The target is a phage tail assembly protein.

Target sequence: MARYDHEKLIEGLNNLTGFDFTKAELRVRREGDVMPDITFSKRFQAEIAAIALKESAKVLMTMPISDFAEMCAEVGVFLLRGSAEKKGLHLDNNAEELPSDLESAEA

Starting nanobody, numbered sequentially along the chain: QVQLVESGGGLVQSGDSLRLSCTASGRSISNFYLGWYRQAPGKRRELVADILPSGSTNYADSVKGRFTISRDNTKDTVYLQMNSLKPEDTAVYYCNAVDYNAMKLYWGKGTQVTVSS

Folding the sequences together gives this model.
């Protein structure tokens, strides 16, 4: 059963730069994706995963739909978590903020 | 609304083990993307381990082979088994949950782990 490797994906995502982001965005926008925030586009998420895994997006799209959906969601979760971490670093240089201001429920 | 409560932290000696627990209330965690983060004073918060709804795991290099993340969806709980603890593991440990379908991210309040030499 064709699958992707979670650890390899995360490792690959950690090595990507804004060049990879911009390349993936331009490709999917040219193909007609009009999602206001491109980071929620499944097509964009698949392109990012393809770059991170060093695979073609077409090959990744041959996975069972549930595995493909999980892979795309991982990219979205990675970006969402990354945004939350940067907000923390921005607010408190070297002494990270409390998690509660990152949409967590109040105590 | 989801609330996350961590437990199991404490003061231990180098080489000891601890098990952290994080219990969710309000909703089932079966579809959640779960993780443990830590933050030492004056340091950036860092991912320690994560676990997918499918059960696939990933670890920071600094904890591979020593820490194990697991989940028990019937108890709505995620665990971090920490073995061979080192002073550099001293930090506040935070549970993280992402309900990606709702586009919501939750943090616990944290539990302190202190490892003395």

All structures and binding effects described here are computed predictions, not laboratory measurements.

## Candidate 1

Val98→Ser and Tyr100→Ser, both in the nanobody's CDR3, are predicted to impair binding relative to the starting design, our first reference. There, Val98 rests against target Val77 and Arg81, while Tyr100 covers target Ala73, Gly76 and Val77 and hydrogen-bonds to Gln45. The mutant cannot be placed reliably, perhaps because two small polar serines leave this helical surface uncovered.

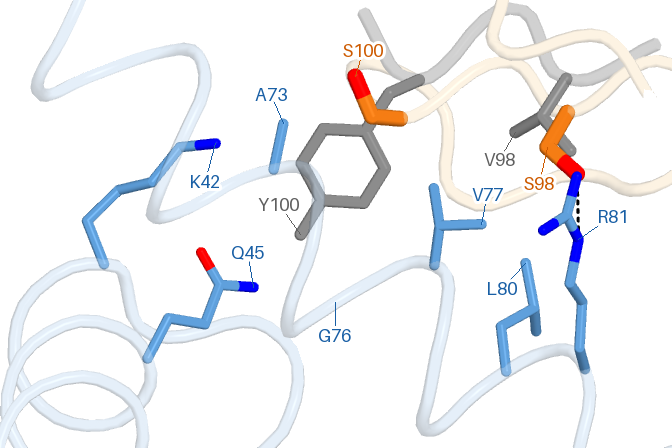
Val98→Ser and Tyr100→Ser near target Gln45, Val77 and Arg81, with old side chains gray, new ones orange and target residues blue. Dashes in these pictures mark polar contacts in a single prediction; the text follows the consensus of the predictions, so the two can differ.

## Candidate 2

With Met103→Arg and Leu105→Val in CDR3, predicted affinity is higher, and this becomes the reference. Arg103 lies against target Phe40 as methionine did, and the shorter Val105 keeps target Leu80 and Ala84 but releases Arg81. The nanobody shifts, bringing its Tyr100 onto Phe40 and costing its Ser54 a backbone hydrogen bond to target Glu70. Better seating may explain the gain, but neither mutation can be credited alone.

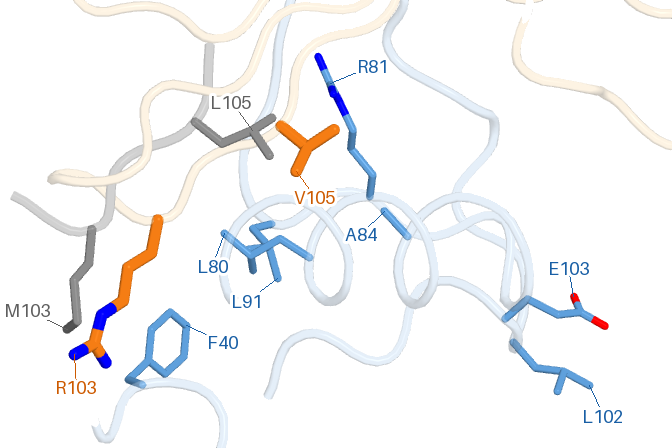
Met103→Arg and Leu105→Val beside target Phe40, Leu80, Arg81 and Ala84.

## Candidate 3

Val98→Leu and Tyr106→Leu, again in CDR3, are predicted to diminish binding sharply. No dependable binding orientation emerges. Tyr106 has no consistent target contact in the reference, whereas Val98 sits on target Val77 and Arg81, making position 98 the likelier source of trouble.

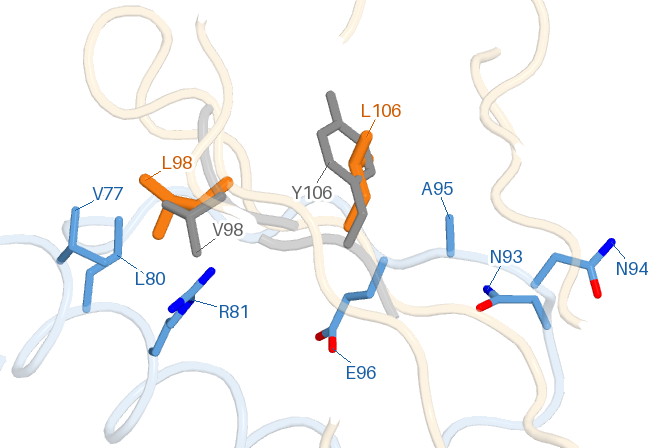
Val98→Leu and Tyr106→Leu with target Val77, Arg81, Asn94 and Ala95.

## Candidate 4

Combining Tyr33→Asp in CDR1 with Arg103→Pro in CDR3 gives what is expected to be a much weaker binder. Tyr33 normally leans on target Val77 and makes a backbone hydrogen bond with Arg81, while Arg103 meets target Phe40. Aspartate removes a ring and proline constrains the loop; either could account for the model finding no convincing complex.

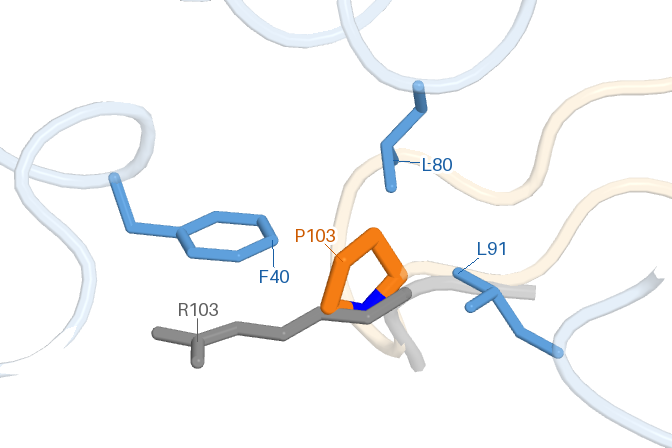
Arg103→Pro near target Phe40 and Leu80, with the variant laid onto the earlier design's pose.

## Candidate 5

Val98→Leu alone is predicted to impair binding severely. Its placement is again uncertain, so this CDR3 mutation suffices to produce a loss like that of candidate 3. Leucine is also hydrophobic, but longer and differently branched, which suggests that the space against target Val77 and Arg81 fits valine closely.

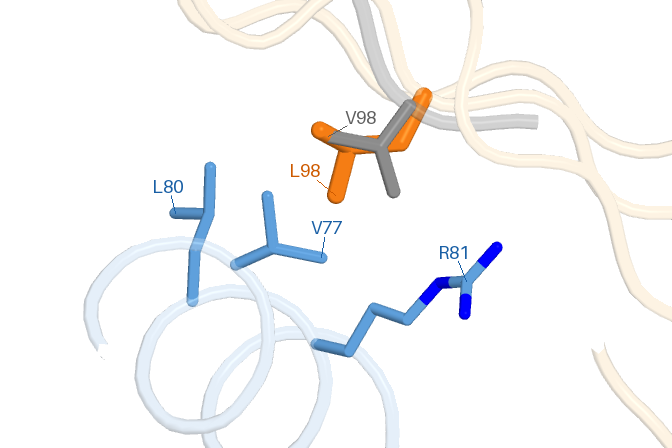
Val98→Leu beside target Val77, Leu80 and Arg81.

## Candidate 6

For Tyr33→Asp by itself, predicted affinity is far lower. There is no trustworthy complex to inspect, but a short, charged side chain is probably a poor substitute for this CDR1 ring against nonpolar target Val77. Candidate 4 did not need its proline to fare so badly.

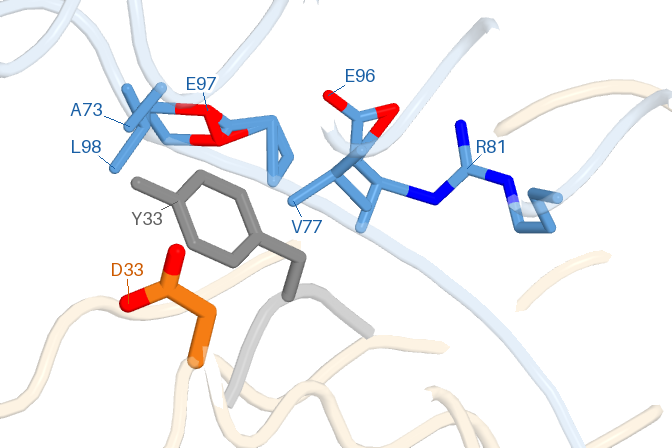
Tyr33→Asp near target Ala73, Val77 and Arg81.

## Candidate 7

Gly35→Ala at the end of CDR1 and Asn58→Tyr in CDR2 are predicted to boost binding, and both enter the reference. Position 35 only grazes target Arg81 either way. Tyr58 meets the same target residues as asparagine, His6, Glu7 and Ile10, possibly covering that helix more fully, though the alanine may also contribute. The gain comes despite a shift that brings nanobody Asp61 near the like-charged target Glu11.

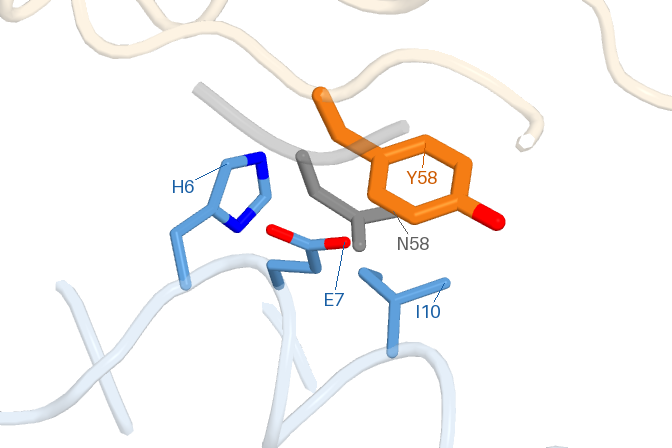
Asn58→Tyr against target His6, Glu7 and Ile10.

## Candidate 8

Val105→Met in CDR3 leaves predicted affinity essentially unchanged. Methionine keeps target Ala84 and trades Leu80 for Arg81, while the nanobody moves so that its Ser54 gains hydrogen bonds to target Arg3 and Glu70. These changes apparently balance, and the reference keeps valine.

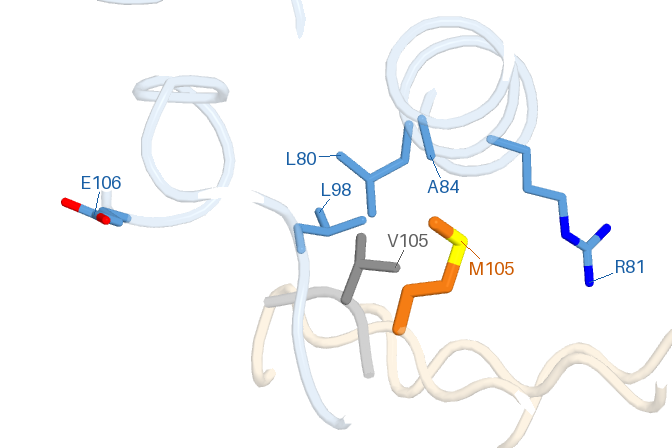
Val105→Met among target Leu80, Arg81 and Ala84.

## Candidate 9

With Tyr58→Met in CDR2, the modelled interface is about as good as before, and the reference stands. The nanobody repositions, yet methionine still touches target His6, Glu7 and Ile10. A sizeable, mostly nonpolar side chain seems adequate here even without a ring.

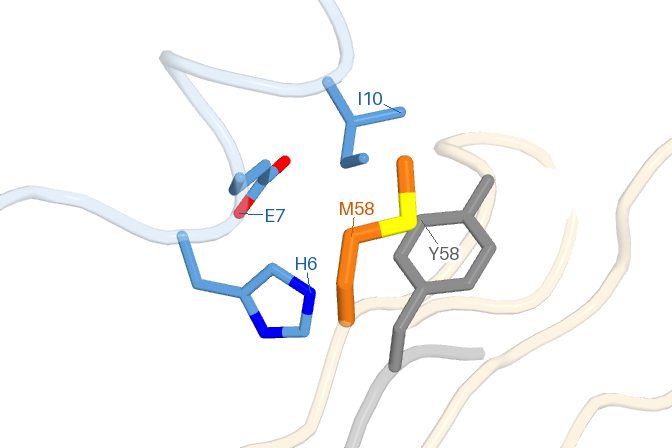
Tyr58→Met against target His6, Glu7 and Ile10.

## Candidate 10

The modelled interface deteriorates badly with Tyr100→Arg in CDR3. Tyrosine touches target Phe40, Ala73, Gly76, Val77 and Leu80 and hydrogen-bonds to Gln45. In the shifted complex, arginine retains only Ala73 and approaches target Lys42. Repulsion between these positive charges probably compounds the loss of a flat ring on a largely nonpolar patch.

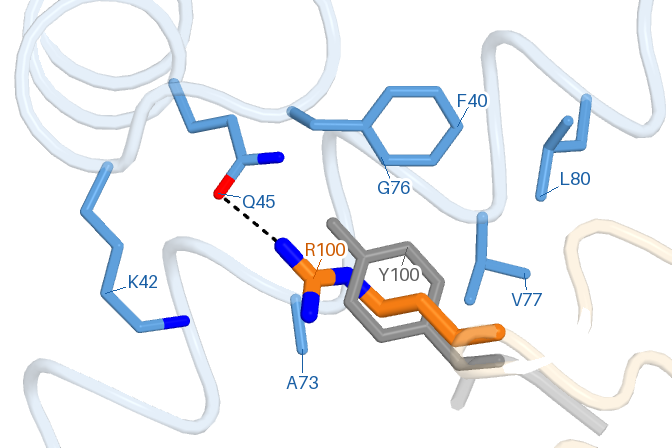
Tyr100→Arg near target Phe40, Lys42, Gln45, Ala73 and Val77.

## Candidate 11

Val98→Tyr with Arg103→Trp, both in CDR3, is expected to be a far weaker binder. The model cannot settle on a position for it. Tryptophan might in principle suit target Phe40, but its effect cannot be separated from that of a tyrosine likely to crowd target Val77 and Arg81, where even leucine is poorly tolerated.

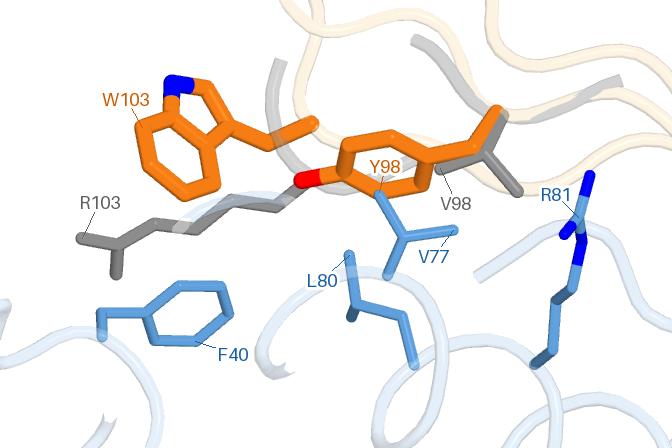
Val98→Tyr and Arg103→Trp near target Phe40, Val77 and Arg81, with the variant laid onto the earlier design's pose.

## Candidate 12

Leu52→Ile in CDR2 is predicted to improve binding and becomes part of the reference. Both isomers nestle against target His6, Glu70 and Glu74. Nearby, nanobody Ser54 gains a hydrogen bond to target Arg3, while Tyr58 leaves target His6. Branching closer to the backbone may seat the loop more favorably without changing the side chain's size.

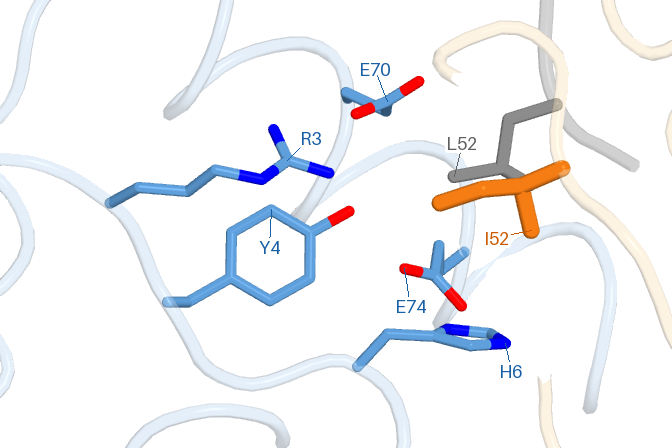
Leu52→Ile with target Arg3, His6, Glu70 and Glu74.

## Candidate 13

Predicted affinity is lower with Thr57→Met in CDR2 and Val105→Tyr in CDR3. Position 57 only brushes target His6 before and after. Tyr105 gives up valine's contact with target Leu80 and reaches Ala84 and Leu98 instead. Methionine also left Leu80 without penalty, so the ring's bulk is the more plausible problem, although Met57 may share responsibility.

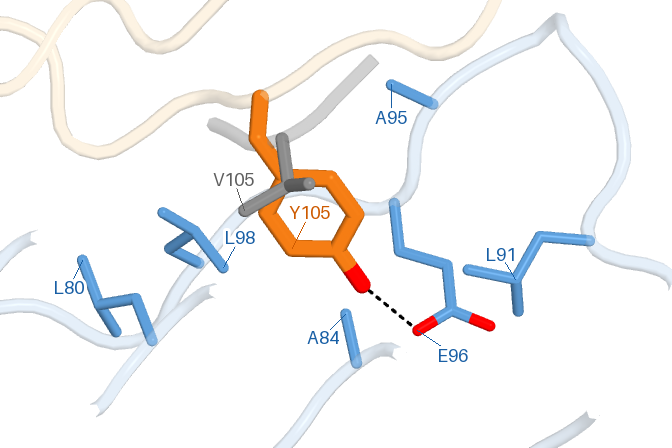
Val105→Tyr near target Leu80, Ala84 and Leu98.

## Candidate 14

Thr57→Arg in CDR2 is predicted to make little difference to binding and is not retained. Like threonine, arginine scarcely reaches target His6, as befits a peripheral position. Nanobody Asp50 now lies near the similarly negative target Glu74, with no evident net cost.

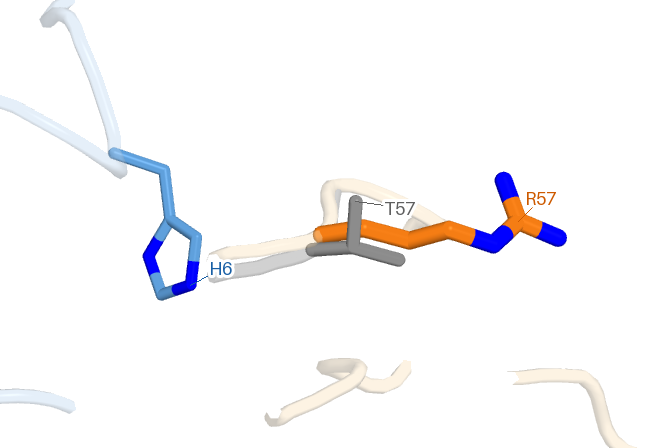
Thr57→Arg beside target His6.

## Candidate 15

Pro53→Phe and Tyr58→Ala, both in CDR2, are predicted to diminish binding. Position 53 stays marginal to target Glu70, and Ala58 still touches target Glu7 and Ile10. Their neighbors suffer: Ile52 and Ser54 lose packing and a hydrogen bond, respectively, with target Glu70, and Ser56 loses its bond to target Arg3. Removing proline may loosen the loop, or alanine may support it too little.

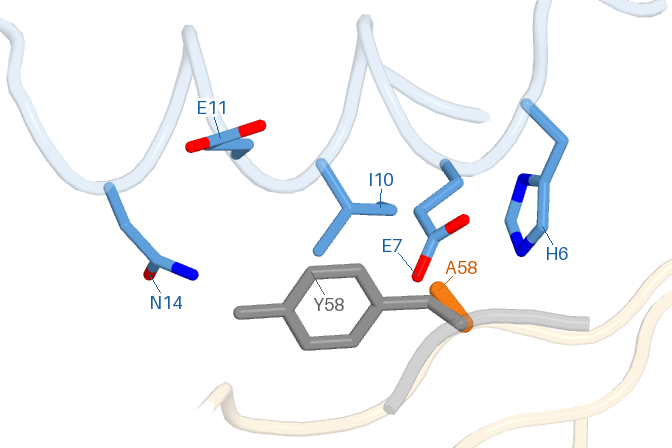
Tyr58→Ala near target His6, Glu7 and Ile10.

## Candidate 16

Tyr33→Met in CDR1 and Asn96→Trp in CDR3 yield a much lower predicted affinity. In the reference both positions hydrogen-bond to target Arg81, Tyr33 through a backbone interaction. No credible arrangement is found for the mutant. Tryptophan lacks asparagine's acceptor oxygen and needs far more room, but the missing ring at 33 could matter too.

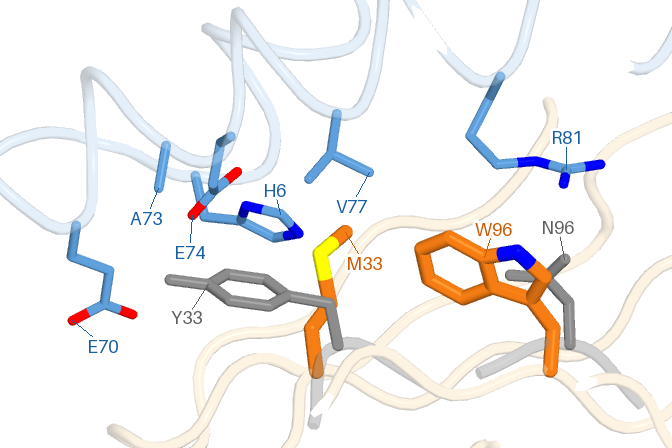
Tyr33→Met and Asn96→Trp near target Glu74, Val77 and Arg81.

## Candidate 17

With Tyr33→Met in CDR1 and Ser54→Asp in CDR2, the modelled interface deteriorates markedly. Met33 preserves the interactions with target Val77 and Arg81 and adds Ala73 and Glu74. Asp54 forms a salt bridge with target Arg3, but faces Glu70 with a like charge where serine made hydrogen bonds. Nanobody Ile52 loses Glu70 and Ser56 loses Arg3, although Tyr58 gains target Glu11 and Asn14. Repulsion is a plausible cause, though neither mutation is isolated.

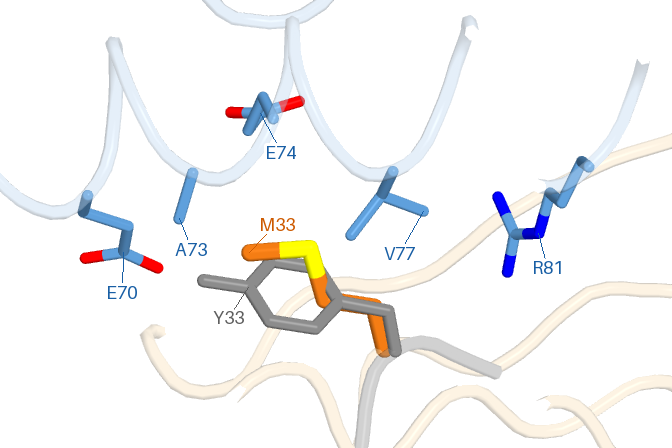
Tyr33→Met with target Ala73, Glu74, Val77 and Arg81.

## Candidate 18

Tyr100→His in CDR3 is expected to bind about as well as the reference, which keeps tyrosine. Histidine holds target Ala73 but loses Gly76, Val77 and the Gln45 hydrogen bond, while nanobody Tyr33 picks up target Glu70. The contacts alone do not explain this tolerance. Unlike arginine, histidine is a mostly uncharged ring, which may be enough near target Lys42.

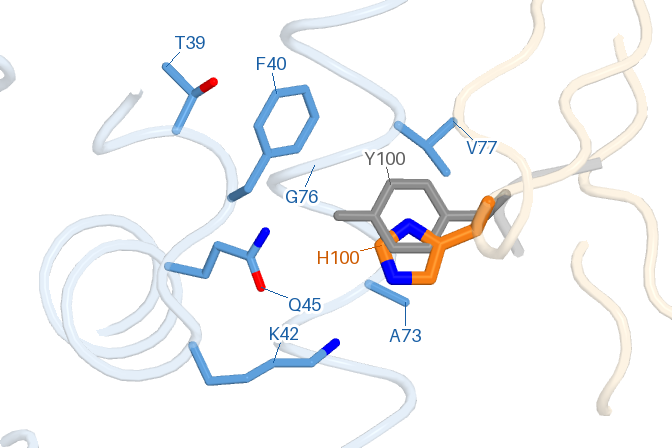
Tyr100→His near target Lys42, Gln45, Ala73 and Val77.

## Candidate 19

Ala35→Tyr in CDR1 together with Ile52→Lys in CDR2 is predicted to impair binding greatly. Tyr35 reaches target Val77, and Lys52 keeps target Glu70 and forms a salt bridge with Glu74 but leaves His6. The nanobody shifts, and its framework Tyr37 and Arg45 bond to target Arg81 and Glu85, respectively. Meanwhile its Tyr33 loses the backbone bond to Arg81, and Ser54 and Ser56 both release target Arg3. The new interactions apparently cannot compensate for disturbing the established fit.

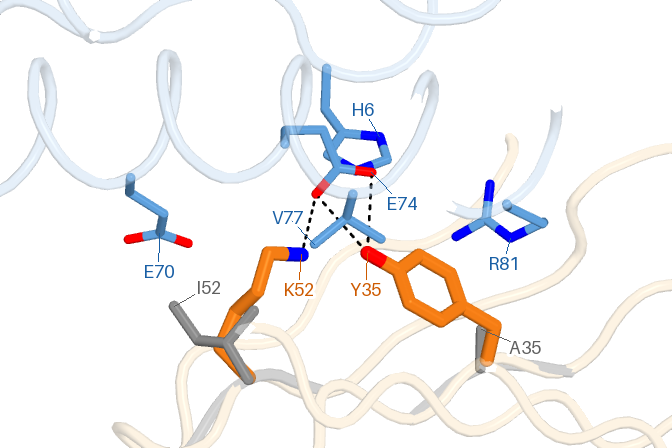
Ala35→Tyr and Ile52→Lys near target His6, Glu70, Glu74 and Val77, with the old binder laid onto the new pose.

## What this target wants

The best design is candidate 12, carrying Gly35→Ala, Leu52→Ile, Asn58→Tyr, Met103→Arg and Leu105→Val. Its interface is modelled with confidence, and its predicted affinity is far higher than that of the starting nanobody.

Final sequence: QVQLVESGGGLVQSGDSLRLSCTASGRSISNFYLAWYRQAPGKRRELVADIIPSGSTYYADSVKGRFTISRDNTKDTVYLQMNSLKPEDTAVYYCNAVDYNARKVYWGKGTQVTVSS

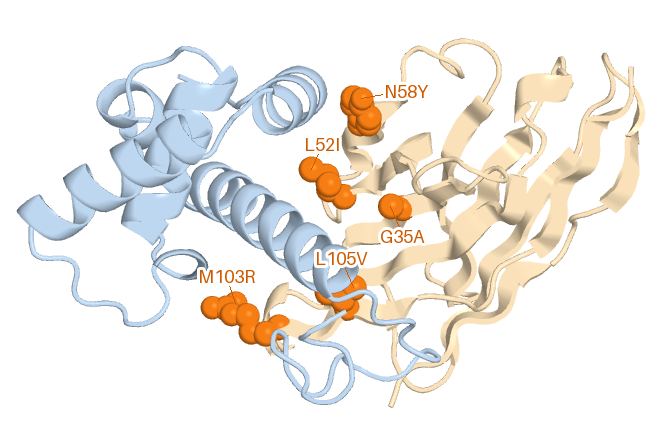
The final complex, with the target pale blue, the binder pale orange and side chains that differ from the start as orange spheres.

The predictions favor close coverage of the target helix bearing Val77 and Arg81, using the nanobody's Tyr33, a compact Val98 and the hydrogen-bonding Asn96. Position 100 suits tyrosine or histidine, position 105 accepts valine or methionine, and Arg103 can lie against target Phe40.

In CDR2, they favor isoleucine at 52 against target His6, Glu70 and Glu74, with neutral serines at 54 and 56 bonding to target Arg3 and, from 54, to Glu70. Tyrosine or methionine at 58 covers target Glu7 and Ile10, while position 57 appears permissive.

The clearest things to avoid are aspartate at 33, a larger residue at 98 and a positive charge at 100. Evidence from paired mutations also cautions against bulky rings at 35, 96 and 105, charges at 52 and 54, and replacing Pro53. Small adjustments that preserve the fit are predicted to serve binding better than new salt bridges that come with lost contacts nearby.